The target was the iron-only hydrogenase system regulator from Clostridia, or possibly one domain of it: MNIYVMGISVEKRSEFGPKVQEILTRHGDRIIARFGIHDAENGSGLITLNVRGEEKFMEELAEELSAIPTVTVKYMSLK

The starting binder was a nanobody (VHH) of 124 residues: QVQLQQSGGGLVQAGGSLRLSCAASGRTSSIVSVGWFRQAPGKEREFVGGIWLRSGRTTYADSVRGRFTISRDDAKATVYLQMNSLKPEDTAVYYCATASSYTPLNSESQYDIWGQGTQVTVSS

Here is the predicted structure of the unmutated complex.
Amino acid sequence: MNIYVMGISVEKRSEFGPKVQEILTRHGDRIIARFGIHDAENGSGLITLNVRGEEKFMEELAEELSAIPTVTVKYMSLK
Amino acid sequence: QVQLQQSGGGLVQAGGSLRLSCAASGRTSSIVSVGWFRQAPGKEREFVGGIWLRSGRTTYADSVRGRFTISRDDAKATVYLQMNSLKPEDTAVYYCATASSYTPLNSESQYDIWGQGTQVTVSS
Repeated sequence: MNIYVMGISVEKRSEFGPKVQEILTRHGDRIIARFGIHDAENGSGLITLNVRGEEKFMEELAEELSAIPTVTVKYMSLK
Repeated sequence: QVQLQQSGGGLVQAGGSLRLSCAASGRTSSIVSVGWFRQAPGKEREFVGGIWLRSGRTTYADSVRGRFTISRDDAKATVYLQMNSLKPEDTAVYYCATASSYTPLNSESQYDIWGQGTQVTVSS
């Protein structure tokens, strides 16, 4: 069992942000914390998560999120 | 650092096949995806197909779906583009590229490291 930090960038937040949030809500059992910042001037957003799980889950989540246009995902293990 | 070495191009008749290779060296453990792009004379570079290295899932442009297949050999740190049923319209310089962040496979600007390009010429 590991704790990860995941960063999610969304450039067209109003258009694609809801789909990102839908995916995150489906995995809410794994998400310990969710913190969002939006850049109103550029219409973009950054979501930072603490996620409890295994590497395979993180890979699958990252791939699912990154299938959404403009979304970039990166994660790292903390422990 | 990651370096990419491409090989496998050349001249082939319509209906033929070619396999392109994209071999990675250096700090390859950070790579999460490989994309294939092509640029024909006088045209903009376009997405051909891509692969998530860990899951093996692939995506292809509509123009090549069903004819091109991306595969990998993890032991050789190499990704292949198998091109079947080639058409004169497939004539282009083909590029492979790698990304270290999860982004849409067709998002050209998000790829960090690019191969040198391989010419593929399909004669009618």

The site combined an acidic helix of the target, carrying E55, E59 and E63, with a neighbouring strand running through V71 to Y75. From the binder's CDR2, R54 and R57 formed salt bridges with the glutamates, S55 hydrogen-bonded to target E63, and W52 lay against the helix. From CDR3, Y102 spanned helix and strand, T103 rested on target T72, and P104 met target S66.

Residues are numbered sequentially along each chain, not by an antibody scheme, and every edit was to the binder. All structures and outcomes here were predicted by computation and judged at the interface, rather than measured.

## Mutant 1: T103->S

T103->S ranked higher than the starting design. Threonine had rested against target T72, whereas serine hydrogen-bonded to it. Losing the methyl group may have let the hydroxyl turn toward its partner. This mutant became the working design.

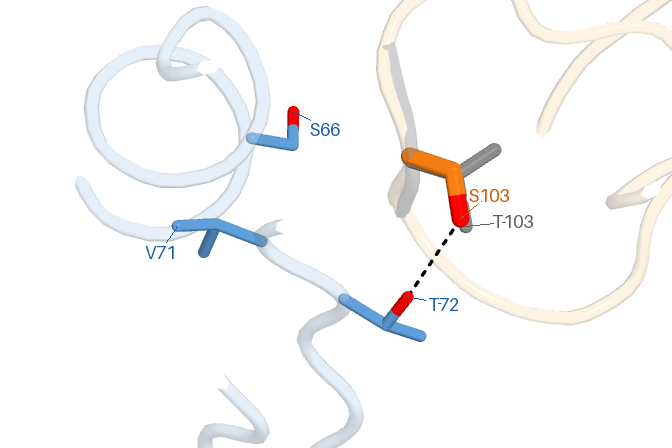
T103->S beside target S66, V71 and T72, with the old side chain in gray, the new one in orange and target residues in blue. Throughout, dashed lines are the polar contacts of just the one model drawn; only those that persist from model to model count as bonds in the text.

## Mutant 2: Y102->V

With Y102->V, predicted affinity decreased sharply. The tyrosine had packed against target A62, E63, V73 and Y75, while its backbone hydrogen-bonded to that of V73. The mutant could not be placed reliably on the target, perhaps because valine is too short to bridge helix and strand. Y102 stayed.

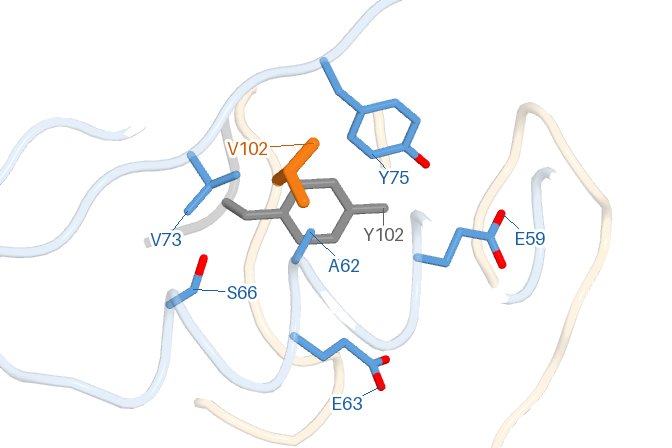
Y102->V among target A62, E63, V73 and Y75.

## Mutant 3: R54->N and Y102->S

Together, R54->N and Y102->S made the nanobody far less likely to bind, by the model. R54 had formed a salt bridge with target E55 and leaned on E59, so the pair removed a positive charge as well as the tyrosine ring. No dependable complex emerged, and the two effects could not be separated. Neither edit was kept.

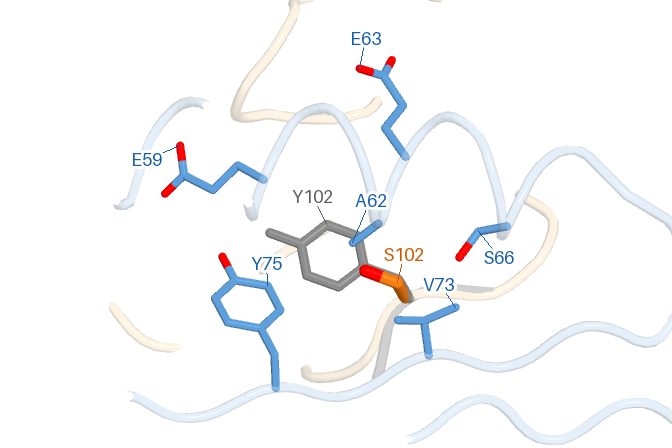
Y102->S with target E59, A62, E63, V73 and Y75.

## Mutant 4: Q110->K

Predicted affinity increased with Q110->K. In the working design, this CDR3 glutamine had hydrogen-bonded to target T72. Lysine instead made a salt bridge with E11, on a target loop, and pairing opposite charges was plausibly worth more than the neutral bond it replaced. K110 was carried forward.

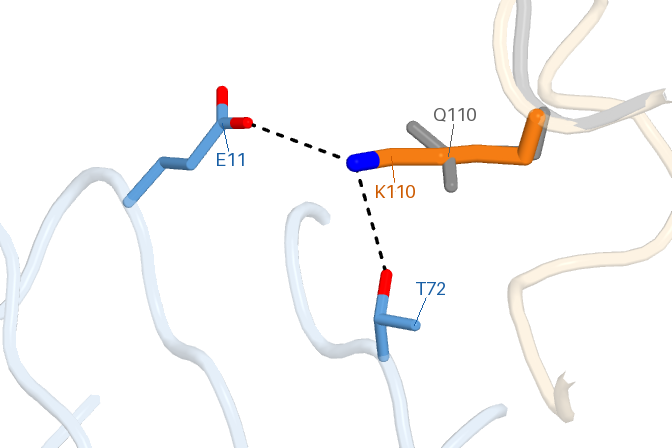
Q110->K near target E11 and T72.

## Mutant 5: S101->M and S103->I

The mutant combining S101->M and S103->I ranked far higher. S101 had only grazed target T72, V73 and K74, but the longer methionine lay against all three. I103 traded serine's hydrogen bond for packing on T72. Elsewhere, binder W52, P104 and K110 gained contact with target A67, P69 and T72, respectively.

Covering the strand with nonpolar side chains probably helped, though neither edit was tested alone. Both entered the working design.

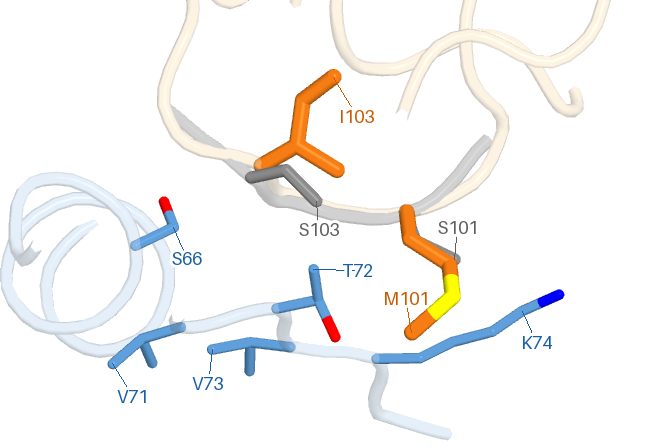
S101->M and S103->I alongside target T72, V73 and K74.

## Mutant 6: S55->N and P104->N

S55->N with P104->N brought a large decrease in predicted affinity. N55 preserved the hydrogen bond to target E63. Proline had sat against target P69 and V71, whereas N104 hydrogen-bonded to the backbones of S66 and A67. Binder R57 gained packing on target E63, and K110 lost its packing on T72.

The new polar bonds may have been poor payment for lost nonpolar contact, although N55 could also have contributed. Both edits were dropped.

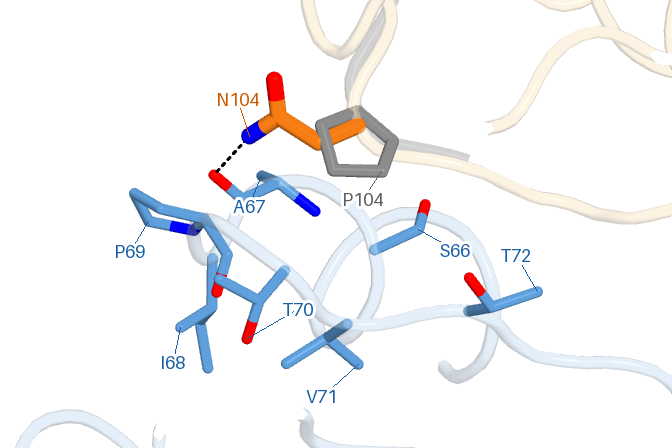
P104->N beside target S66, A67, P69 and V71.

## Mutant 7: W52->R

W52->R ranked lower than the working design. Tryptophan had covered target E63, S66 and A67. Arginine still lay against E63 and hydrogen-bonded to S66, but lost A67, while binder K110 lost its packing on target T72. A broad ring seemed to suit this patch better than another positive charge, and W52 remained.

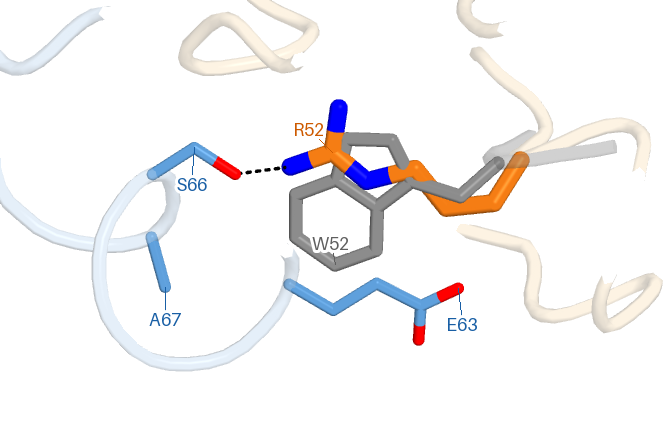
W52->R against target E63, S66 and A67.

## Mutant 8: Y102->G

By the model, Y102->G was much less likely to bind. It removed the side chain that had joined the target's helix and strand, and no trustworthy arrangement was found. Glycine can still make backbone hydrogen bonds, so lost packing or added loop flexibility was the likelier cause. The edit was discarded.

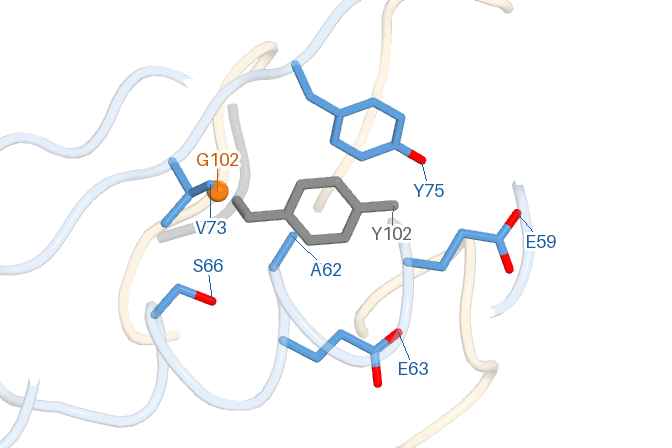
Y102->G laid onto the earlier design's pose, with target A62, E63, V73 and Y75.

## Mutant 9: I103->V and P104->V

The pair I103->V and P104->V ranked far lower. V103 still touched target T72. V104 exchanged proline's contacts with target P69 and V71 for packing on A67 and a backbone hydrogen bond with S66. Binder W52 lost its packing on target S66 and A67, and K110 lost its salt bridge with target E11.

These scattered losses suggested that the loop change had shifted the wider interface. The working design was unchanged.

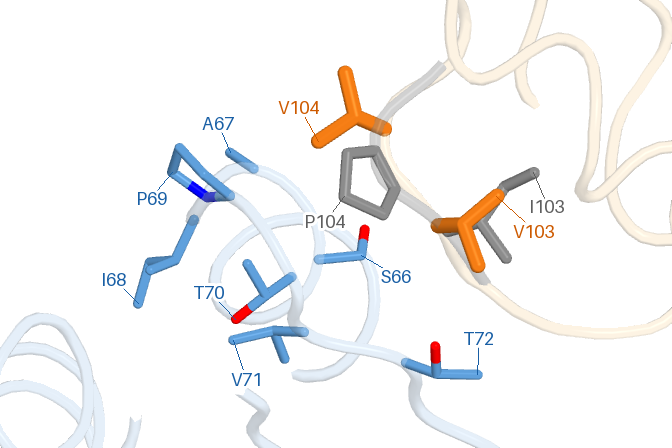
I103->V and P104->V near target S66, A67, P69, V71 and T72.

## Mutant 10: P104->F and L105->F

P104->F with L105->F made binding more likely, by the model. Where proline had met target P69 and V71, F104 lay against A67, I68 and P69 and formed backbone hydrogen bonds with S66 and V71. Position 105 had no consistent target contact before or after. Binder W52 lost its packing on target S66 and A67, as did I103 on target T72.

Unlike proline, phenylalanine has a backbone NH to donate, and its ring could cover the turn between helix and strand. That may have outweighed the losses, though an indirect effect of F105 was possible. Both edits were carried forward.

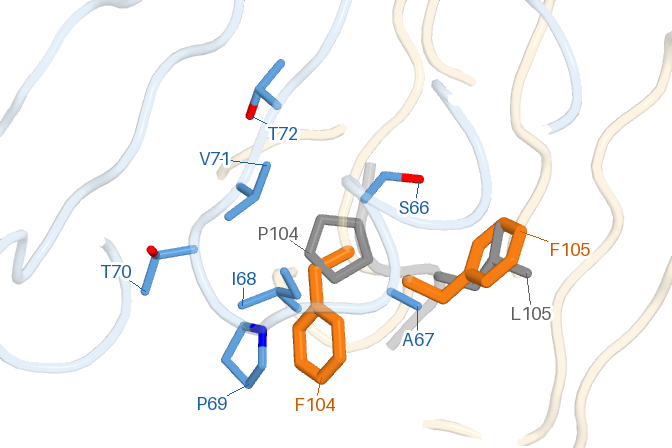
P104->F and L105->F with target residues S66 through T72.

## Mutant 11: Y102->R

Predicted affinity decreased steeply after Y102->R. Tyrosine's contacts with target A62, E63, V73 and Y75 gave way to an uncertain placement of the binder. Despite the nearby glutamates, a flexible, charged side chain apparently could not stand in for the ring. Y102 was retained.

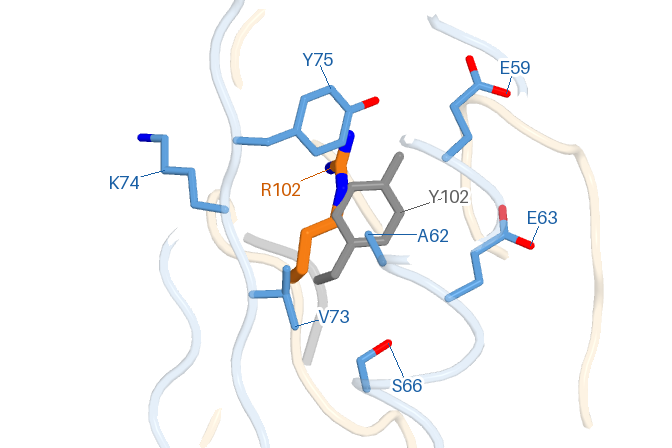
Y102->R laid onto the earlier design's pose, with target E59, A62, E63, V73 and Y75.

## Mutant 12: I103->E and F104->Y

Combining I103->E with F104->Y left the design ranked far lower. I103 had only brushed target S66, V71 and T72, while F104 had covered the turn. The new complex was too uncertain to read contacts from. Burying a charge or an extra hydroxyl could have been costly, but neither was isolated. Both edits were set aside.

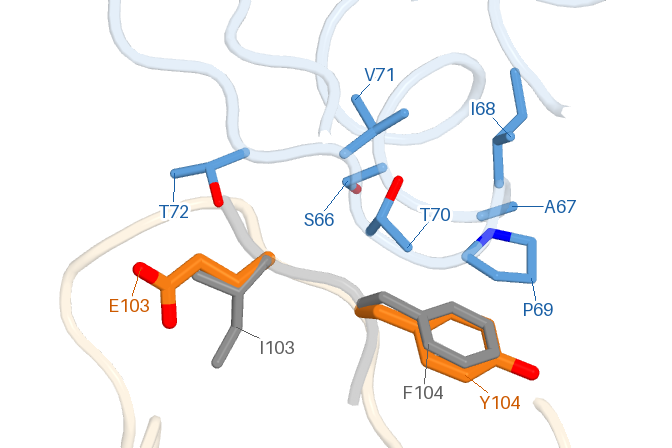
I103->E and F104->Y beside target residues S66 through T72.

## Mutant 13: S100->N and I103->Y

With S100->N and I103->Y, the model judged binding far less likely. The old contacts did not explain this: S100 had scarcely reached target K74, and I103 had made only light contact. No reliable structure resulted. The larger side chains may have crowded the loop, and neither was kept.

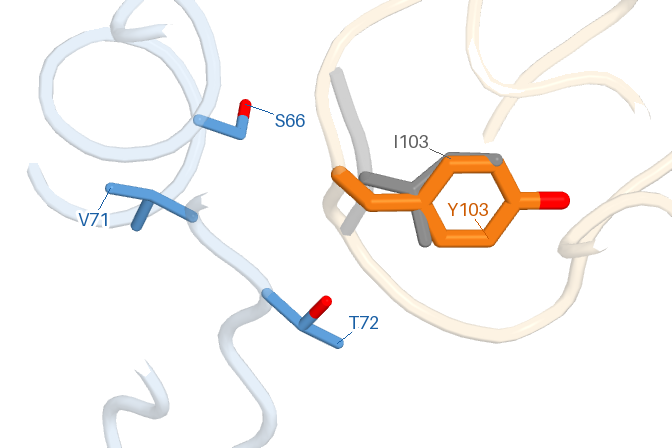
I103->Y near target S66, V71 and T72.

## Mutant 14: S55->F

S55->F greatly decreased predicted affinity. Serine's hydrogen bond to target E63 was replaced by packing on K56, E59 and E60, and binder W52 regained contact with target S66. The added contact probably came at a price, since a nonpolar ring shields charged groups from water without offering hydrogen bonds. S55 stayed.

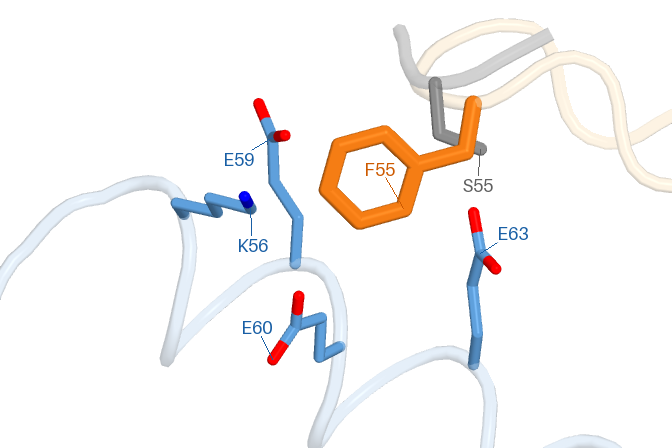
S55->F among target K56, E59, E60 and E63.

## Mutant 15: Y102->H

The Y102->H mutant ranked lower. Histidine kept the backbone bond with target V73 and the packing on A62 and E63, and added a hydrogen bond and packing with E59. However, it no longer packed against V73 or Y75. The smaller ring seemed able to hold the binder in place but not to cover the strand. The working design kept tyrosine.

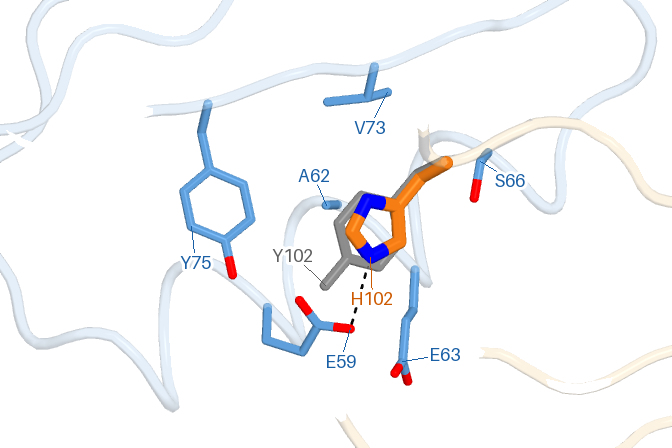
Y102->H with target E59, A62, E63, V73 and Y75.

## Mutant 16: R54->Y

R54->Y was less likely to bind, by the model. Both side chains rested on target E59, so the contacts alone did not explain the difference. Arginine's charge may have favored the acidic helix even without a direct salt bridge. The edit was not adopted.

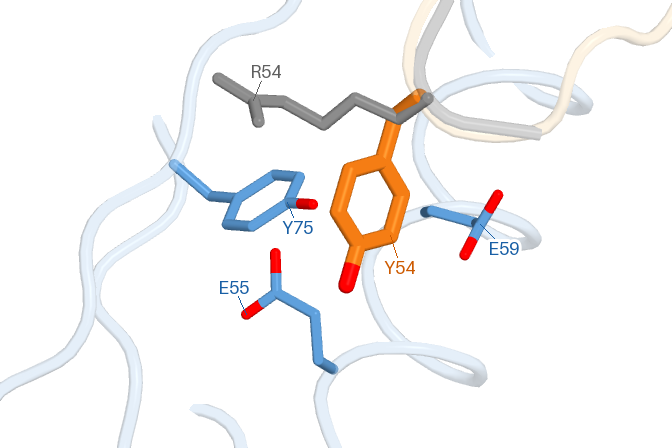
R54->Y beside target E55, E59 and Y75.

## The final design and the target's preferences

The best design overall was mutant 10, which differed from the start by S101->M, T103->I, P104->F, L105->F and Q110->K. It ranked far higher than the starting nanobody, and its interface was predicted with confidence.

Its sequence was: QVQLQQSGGGLVQAGGSLRLSCAASGRTSSIVSVGWFRQAPGKEREFVGGIWLRSGRTTYADSVRGRFTISRDDAKATVYLQMNSLKPEDTAVYYCATASMYIFFNSESKYDIWGQGTQVTVSS

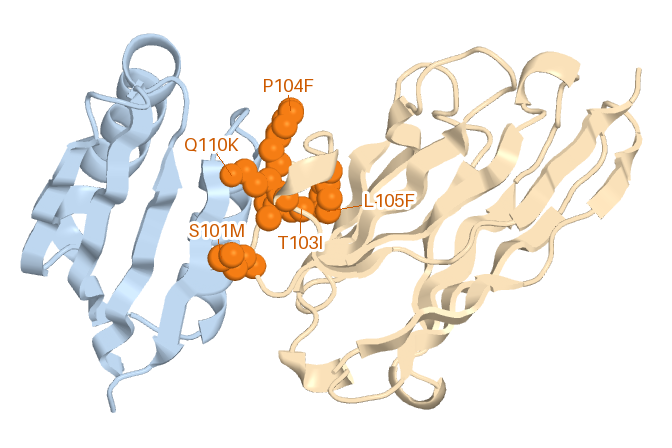
The whole final complex, with the target in pale blue, the binder in pale orange and side chains that differ from the start as orange spheres.

Against the target's acidic helix, the predictions favored a CDR2 with positive charges at R54 and R57, a small hydrogen-bonding residue at S55, and a broad ring at W52. In CDR3, they favored Y102 over every replacement tried, with its ring spanning helix and strand and its backbone paired with target V73. Around it they preferred a long nonpolar M101 on target T72 and K74, an aromatic F104 on target A67 to P69, and a positive K110 beside target E11. The support for M101 and F104 came from paired edits, with I103 and F105 respectively.

The predictions argued against replacing Y102, putting a bulky nonpolar ring at binder position 55, or giving up the ring at 52 or the charge at 54. On the less certain evidence of paired edits, they also disfavored glutamate or tyrosine at 103, and asparagine, valine or tyrosine at 104.